A binder for this site on a DUF559 domain-containing protein from Flavobacteriaceae faced a problem of mixed chemistry. Phenylalanines, prolines and leucines offered a nonpolar surface to bury, but they lay among arginines and lysines, whose charges are costly to cover without a partner.

Target sequence: MSKQKIHSKKEYQKRRKQLRNNLTPAEAFLWSQLKNRKLDNKRFTKQHGIGHYIVDFYCASEKLIVELDGEVHNNLEAQEYDCKRTTYLEQKGYKVIWFENKMVFDLLPSVLKEIRNHFDSEN

Starting minibinder, 87 residues: MTKEELLEELKKKYEEFKKKVKDKFNAAIISALYANAAEAVENLEGPEADEIVSRFADEDEDDEPDIKEFRKILKKARKKYIELEKQ

Here is the predicted structure of the unmutated complex.
Amino acid sequence: MSKQKIHSKKEYQKRRKQLRNNLTPAEAFLWSQLKNRKLDNKRFTKQHGIGHYIVDFYCASEKLIVELDGEVHNNLEAQEYDCKRTTYLEQKGYKVIWFENKMVFDLLPSVLKEIRNHFDSEN
Amino acid sequence: MTKEELLEELKKKYEEFKKKVKDKFNAAIISALYANAAEAVENLEGPEADEIVSRFADEDEDDEPDIKEFRKILKKARKKYIELEKQ
Repeated sequence: MSKQKIHSKKEYQKRRKQLRNNLTPAEAFLWSQLKNRKLDNKRFTKQHGIGHYIVDFYCASEKLIVELDGEVHNNLEAQEYDCKRTTYLEQKGYKVIWFENKMVFDLLPSVLKEIRNHFDSEN
Repeated sequence: MTKEELLEELKKKYEEFKKKVKDKFNAAIISALYANAAEAVENLEGPEADEIVSRFADEDEDDEPDIKEFRKILKKARKKYIELEKQ
């Protein structure tokens, strides 16, 4: 009876955590409020590919990209990569805004209001 | 019931609930749900506070069970907030 499974309990937990590694907790929390057109009936997608980059959240009708920055890159290579990525996206006509994870955890209504402020579908 | 009593009741329920949440990912989500709902009740008024509280109390079929359970606690708090506003 104890050997009917190939995987231990720890292997099941690891696999479950790997499935959730697609989103951090802050990303999942924000996504819960963007999905299903919950914010002003706008359709967002998560982890959307644009060129060589994957962006956290994307609203096609607004050409709006929303990024969460919870990783601190204290080296020039990471900072240069982030700059090139943002430049590329903006050159393609996307609006790129970002929020600290702390803002999402503590002040999500303010984050949502700021996202709304970029909804200028006629502008 | 006063707004202050509602906030204290919600804090007590959150503190008791978080003791049984073992998954750190889920604990972070539940903490964020509580923090944002409590902030709205404490610092906002009437329909604006209710809109925020309802946003975080609403059911989400994609949530894991312990997150779904905590949303039910928020839903009960929202009902009490609505009753408080009618006084």

All structures and outcomes here were computed, and none was measured in an assay. In each round, a script applied changes to the best design so far, called the parent. Changes always name binder residues.

Round 1 tried R55W+D62W+R71D. In helix 3, R55 had hydrogen-bonded to target Q33 and leaned on target L112; loop residue D62 had paired with target K35, and R71 had no steady partner. The variant ranked far worse. No reliable complex emerged, though two lost polar links offered a plausible cause.

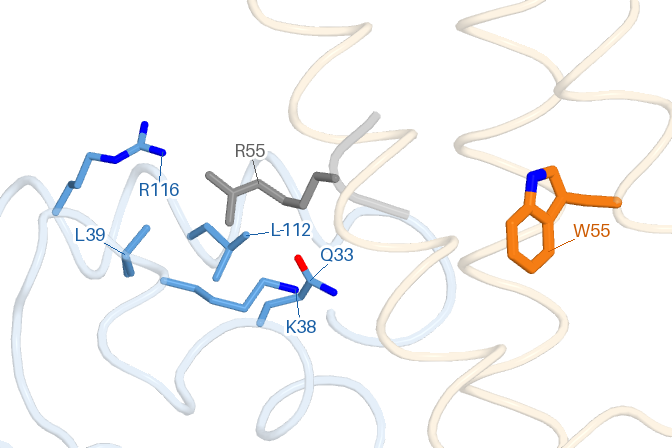
R55W overlaid on the parent's pose near target Q33 and L112, with the old side chain gray, the new one orange and target residues blue. Here and below, any dashes link polar atoms that lie close in one sampled model; the text follows the consensus of the predictions, so the two can differ.

Round 2, F25L+I29V+F56I, trimmed three nonpolar residues. In helix 2, F25 had rested against target R20, T24, P25 and A28, and I29 against target P25 and F29. In helix 3, F56 had met target F29, Q33, L108 and P109. The calculation strongly disfavored the combination and left its placement uncertain, perhaps because too much packing surface went at once.

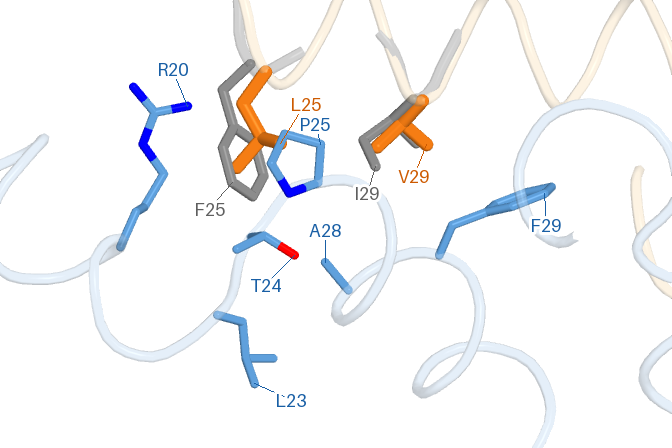
F25L+I29V overlaid on the parent's pose beside target R20, P25 and F29.

In round 3, F25I+D60H replaced the same helix 2 ring and a loop aspartate that had formed a salt bridge with target K35. This was a much poorer predicted binder, with no dependable pose. Isoleucine lacks a flat face and histidine a negative charge, so either could have been responsible.

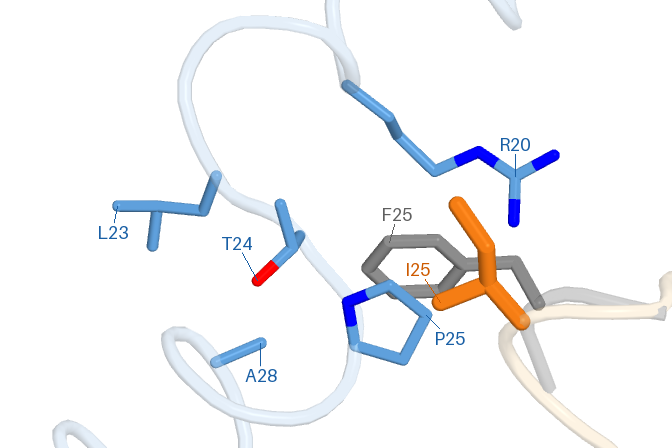
F25I superimposed on the parent's pose near target R20, T24 and P25.

Round 4 brought L33E+I52V, where L33 had touched target F29 and I52 target P109. It ranked far below the parent and could not be placed reliably. A carboxylate beside a phenyl ring was probably costly, although the shorter valine may have contributed.

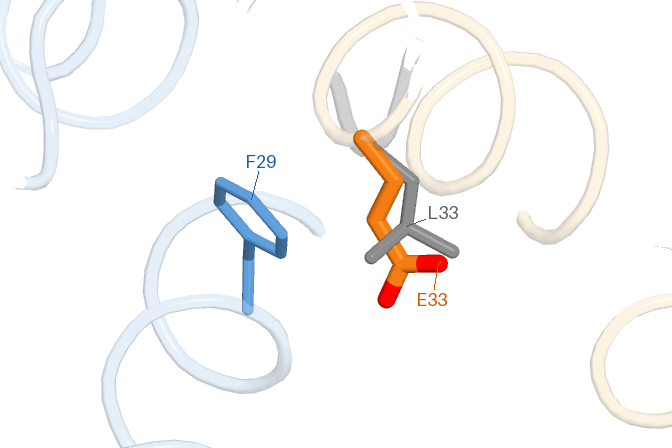
L33E overlaid on the parent's pose next to target F29.

Round 5, F25D+F56L, exchanged the rings that had lain on target P25 and F29, respectively. The variant was expected to be a weaker binder. Its contacts were unresolved, but a small, charged aspartate seemed ill suited to covering a proline.

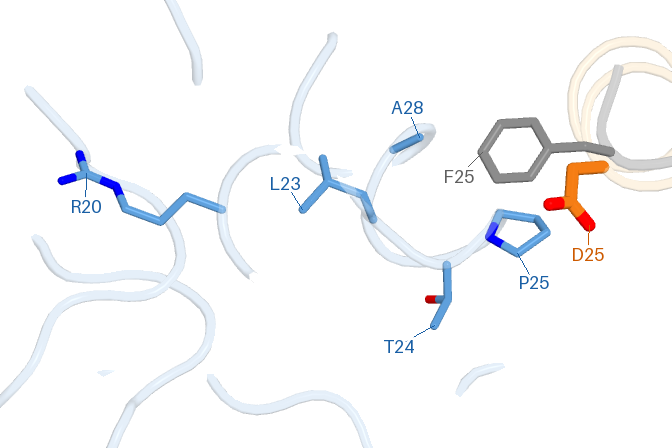
F25D with target R20, T24, P25 and A28.

With F25E+E64Q, round 6 altered the ring over target P25 and a loop glutamate that had only grazed target R16 and R20. The pair was heavily disfavored. No clear pose formed, suggesting that any attraction between E25 and target R20 could not repay the lost packing.

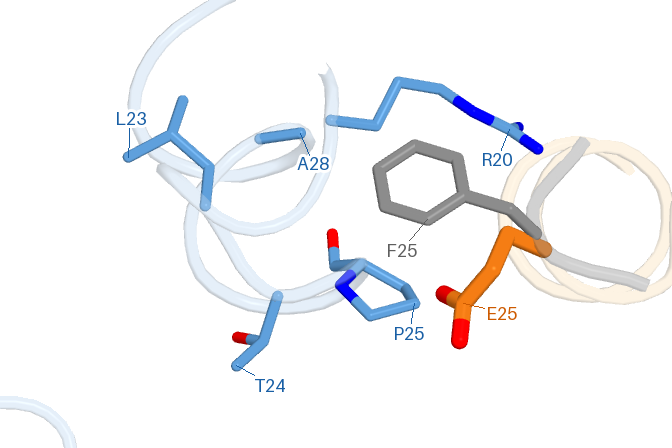
F25E superimposed on the parent's pose near target R20 and P25.

Round 7 tested A32L+L33I+E64K. A32 had sat against target F29 and F105, L33 against target F29, and E64 near the two target arginines. The design ranked far worse, with no trustworthy placement. Crowding at position 32, altered branching at 33 and charge repulsion at 64 were all possible causes.

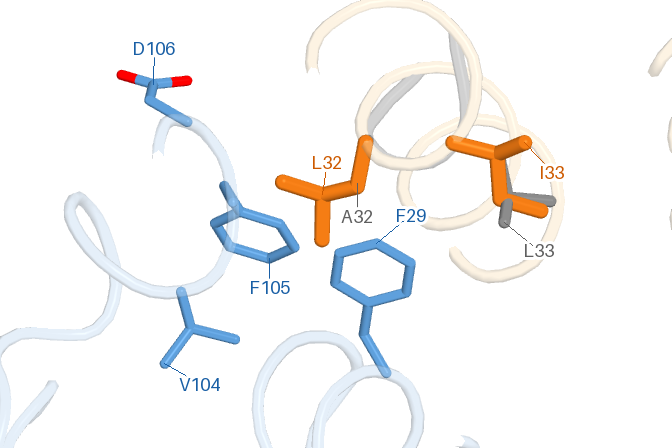
A32L+L33I overlaid on the parent's pose beside target F29 and F105.

Round 8 was N36I+E64Q. Whereas E64 was peripheral, N36 in helix 2 had hydrogen-bonded to the backbone of target F105 and L108 and contacted target F29 and P109. A much weaker binder was predicted. The geometry was uncertain, but isoleucine's inability to make those bonds offered a likely explanation.

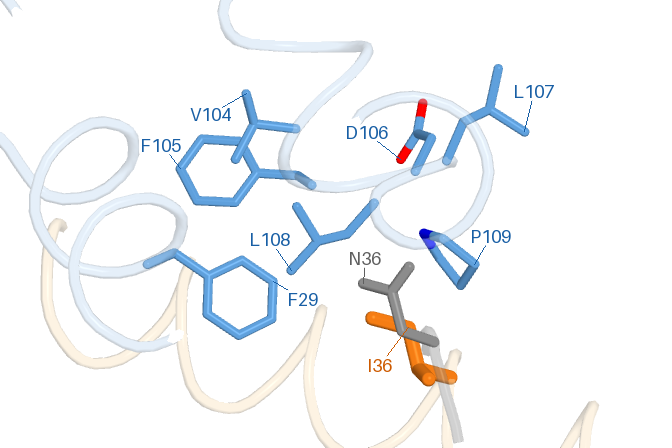
N36I with target F29, F105, L108 and P109.

In round 9, D23Y+R55H replaced a loop aspartate paired with target R20 and the arginine that had reached target Q33 and L112. The calculation strongly disfavored it and found no convincing arrangement. Lost charge at 23 or shorter reach at 55 may have mattered.

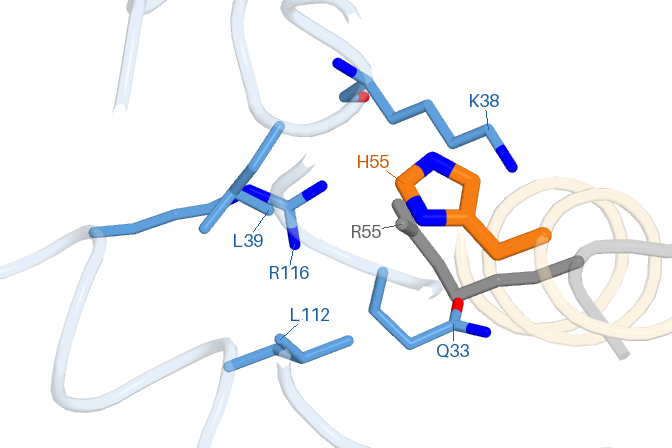
R55H with target Q33, K38 and L112.

Round 10, N26W+N36L, swapped two helix 2 asparagines, one bonded to target R20 and the other to the backbone of target F105 and L108. It ranked worse. The new contacts could not be assigned, but added nonpolar bulk apparently did not compensate for those hydrogen bonds.

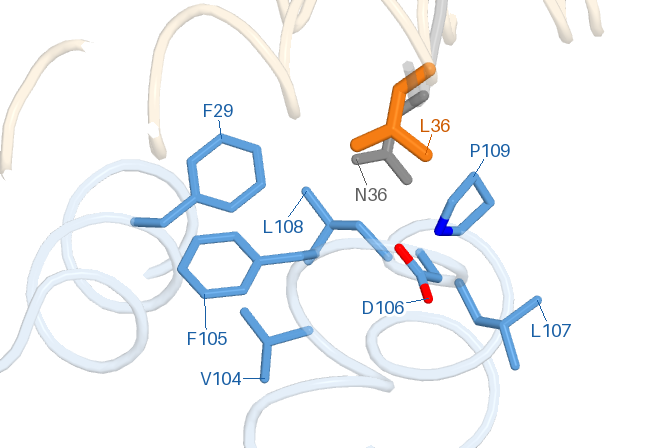
N36L with target F105, L108 and P109.

Round 11 used N36M+D60W, altering that same backbone-binding asparagine and one partner of target K35. The result was a far poorer predicted binder without a settled pose. Methionine is flexible but has no amide, and tryptophan cannot form a salt bridge, so either loss could have hurt.

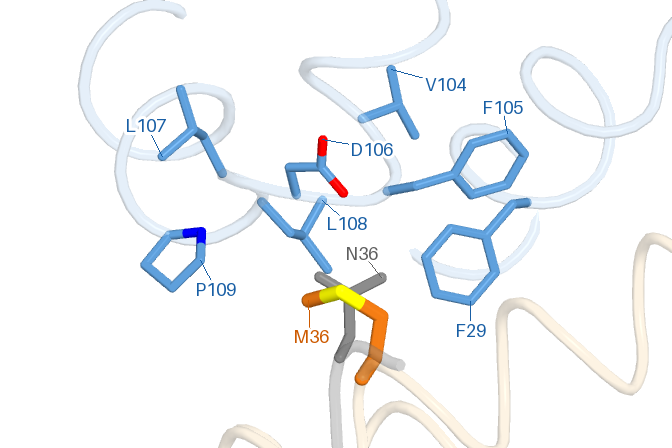
N36M with target F29, F105 and L108.

Round 12 tried E39L+E64P. E39 in helix 2 had brushed target L107, and E64 had brushed target R16 and R20. The variant ranked far better and became the parent. Binder L39 only skimmed target D106 and L107, and P64 had no steady partner. Binder R55 gained a hydrogen bond to the backbone of target K38 but stopped packing against target Q33, while F56 left target P109. These contacts did not explain so large a gain.

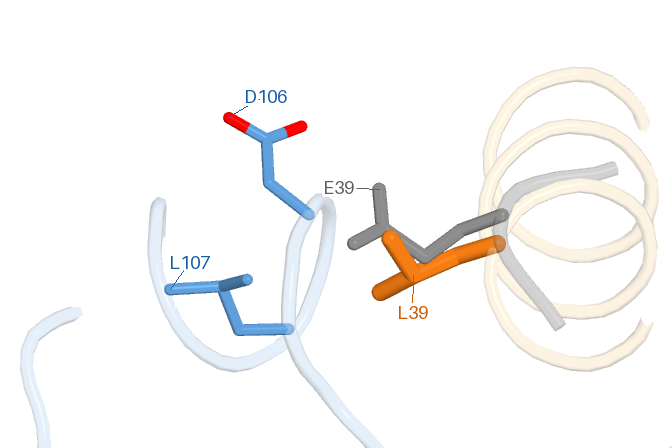
E39L with target D106 and L107.

Round 13 applied L33M+E51V to this parent, in which L33 had lain against target F29 and E51 in helix 3 had paired with target R116. The changes were disfavored. M33 scarcely reached target F29, V51 made no steady contact, and binder I29 and N36 lost packing. Looser seating of helix 2, the missing salt bridge or both probably accounted for it.

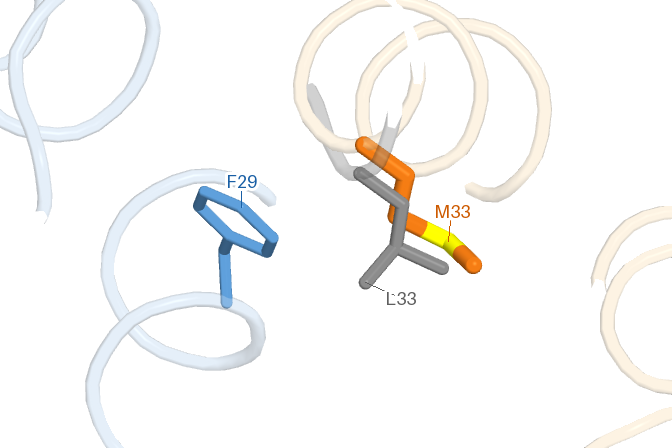
L33M beside target F29.

In round 14, I29F+D62N altered the isoleucine on target P25 and F29 and an aspartate paired with target K35. The design was expected to bind more weakly. The new ring met target A28 and F29 but missed P25, and N62 had no steady partner. Those losses seemingly outweighed added packing by binder L39 and R55.

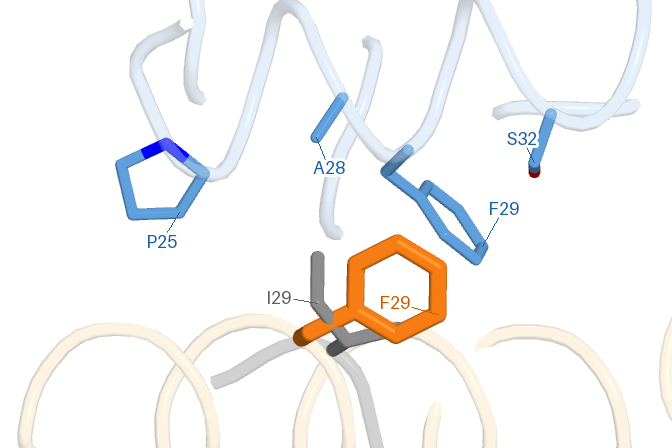
I29F with target P25, A28, F29 and S32.

Round 15 made R55V+R71Y. R55 had bonded to the backbone of target K38 while lying near the like charge of target R116, and R71 in helix 4 had grazed target S32. The variant ranked far worse and had no reliable pose. Valine cannot supply that hydrogen bond, which may have cost more than any relief from repulsion, though R71Y's share was unknown.

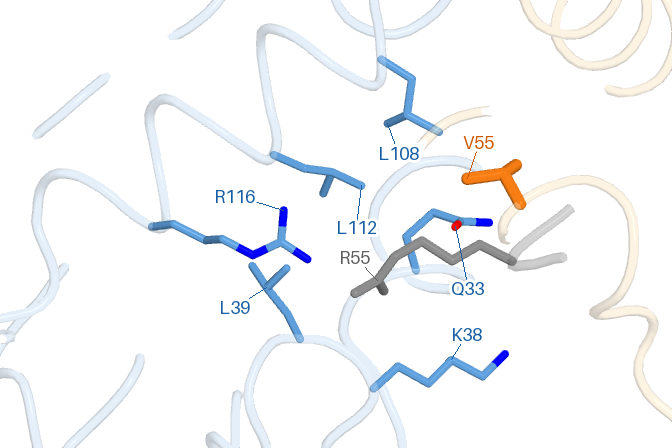
R55V with target Q33, K38, L112 and R116.

Round 16 combined A35K+P64E+L84I. A35 in helix 2 had lightly touched target F105, while P64 and L84 had no steady contacts. The calculation favored this design, and it became the parent. Binder K35 formed a salt bridge with target D106, and the restored E64 paired with target R16 and R20. I84 remained unengaged, while binder A28 gained packing with target F105 and F56 with target P109. Better charge matching was the likely reason, although no change was tested alone.

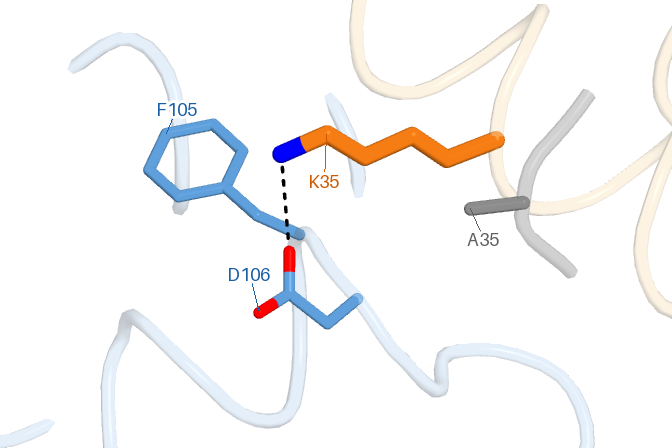
A35K with target F105 and D106.

Round 17 introduced F25Y+F56L. F25 had covered target R20, T24, P25 and A28, and F56 had touched target F29, Q33, L108 and P109. This was a better predicted binder, and both changes were carried forward. Y25 kept the ring's contacts, added target L23 and hydrogen-bonded to the backbone of target L23 and T24, whereas L56 retained only target F29. Binder L39 and L44 settled on target P109 and E51 paired with target R116, while I29 and N36 left target F29. Since F56L had also appeared in the disfavored round 5, tyrosine seemed the likelier source of the gain, though the parents differed.

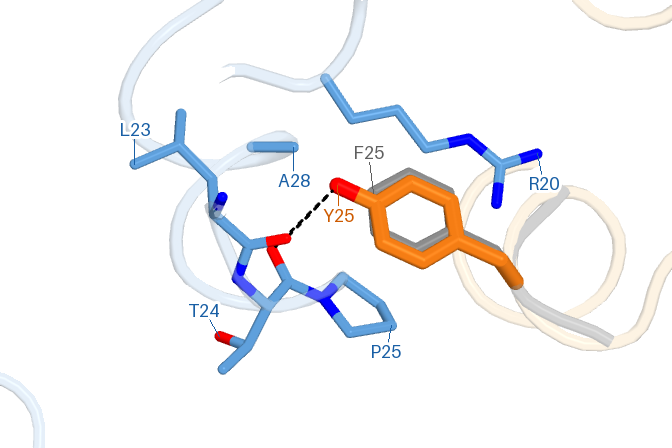
F25Y with target R20, L23, T24, P25 and A28.

Round 18 tested Y25W+I29V, replacing that backbone-bonded tyrosine and an isoleucine resting on target P25. It ranked about the same, so the parent stayed. W25 kept most of the packing and the hydrogen bond to target L23, though not the one to target T24, and V29 still met target P25. The pair apparently preserved enough of the same chemistry.

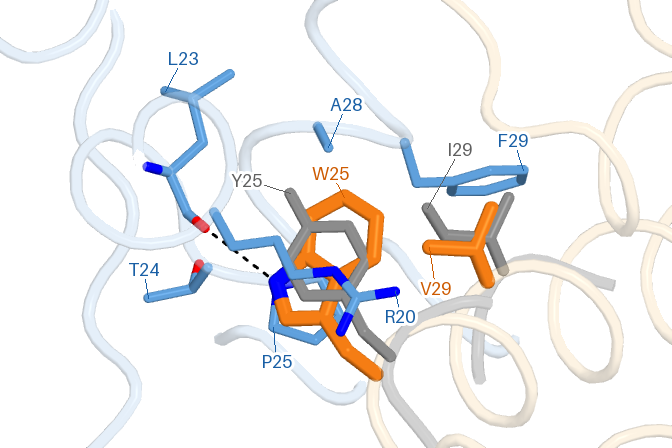
Y25W+I29V with target L23, T24, P25 and F29.

The best design overall was that of round 17, which differed from the start by F25Y+A35K+E39L+F56L+L84I and ranked far better than it.

Final sequence: MTKEELLEELKKKYEEFKKKVKDKYNAAIISALYKNAALAVENLEGPEADEIVSRLADEDEDDEPDIKEFRKILKKARKKYIEIEKQ

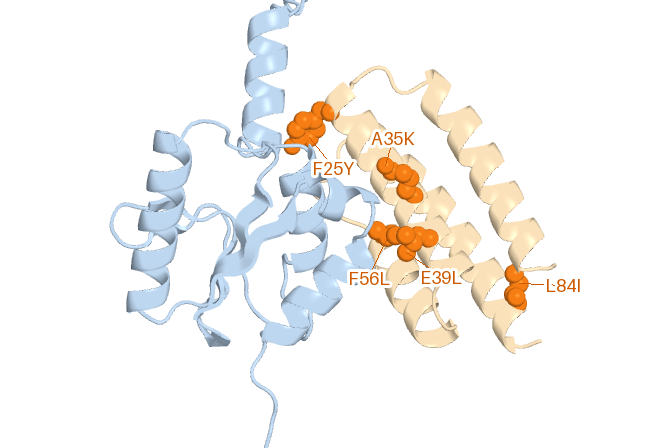
The whole final complex, with the target pale blue, the binder pale orange and side chains that differ from the start as orange spheres.

Because changes came in groups, the lessons for single positions remained inferences. The predictions favored an aromatic ring at binder position 25, preferably one able to hydrogen-bond to the target backbone near L23. Around target F29 and F105, they favored a small alanine at binder 32 and leucine at 33, with leucine sufficient at 56. Isoleucine or valine at binder 29 served target P25, while binder L39, L44 and I52 covered target P109. Asparagine at 36 and arginine at 55 supplied further hydrogen bonds to the target backbone.

Around this core, the favored design matched charges. Binder D23 and E64 faced target R16 and R20, binder E48 and E51 faced target K113 and R116, and binder D58, D60 and D62 faced target K38 and K35. Binder K35 met target D106. The predictions argued against designs with aliphatic or acidic residues at 25, extra bulk at 29 or 32, replacements for L33 or R55, nonpolar residues at 36, or the loss of the carboxylates at 23, 51, 60 or 62.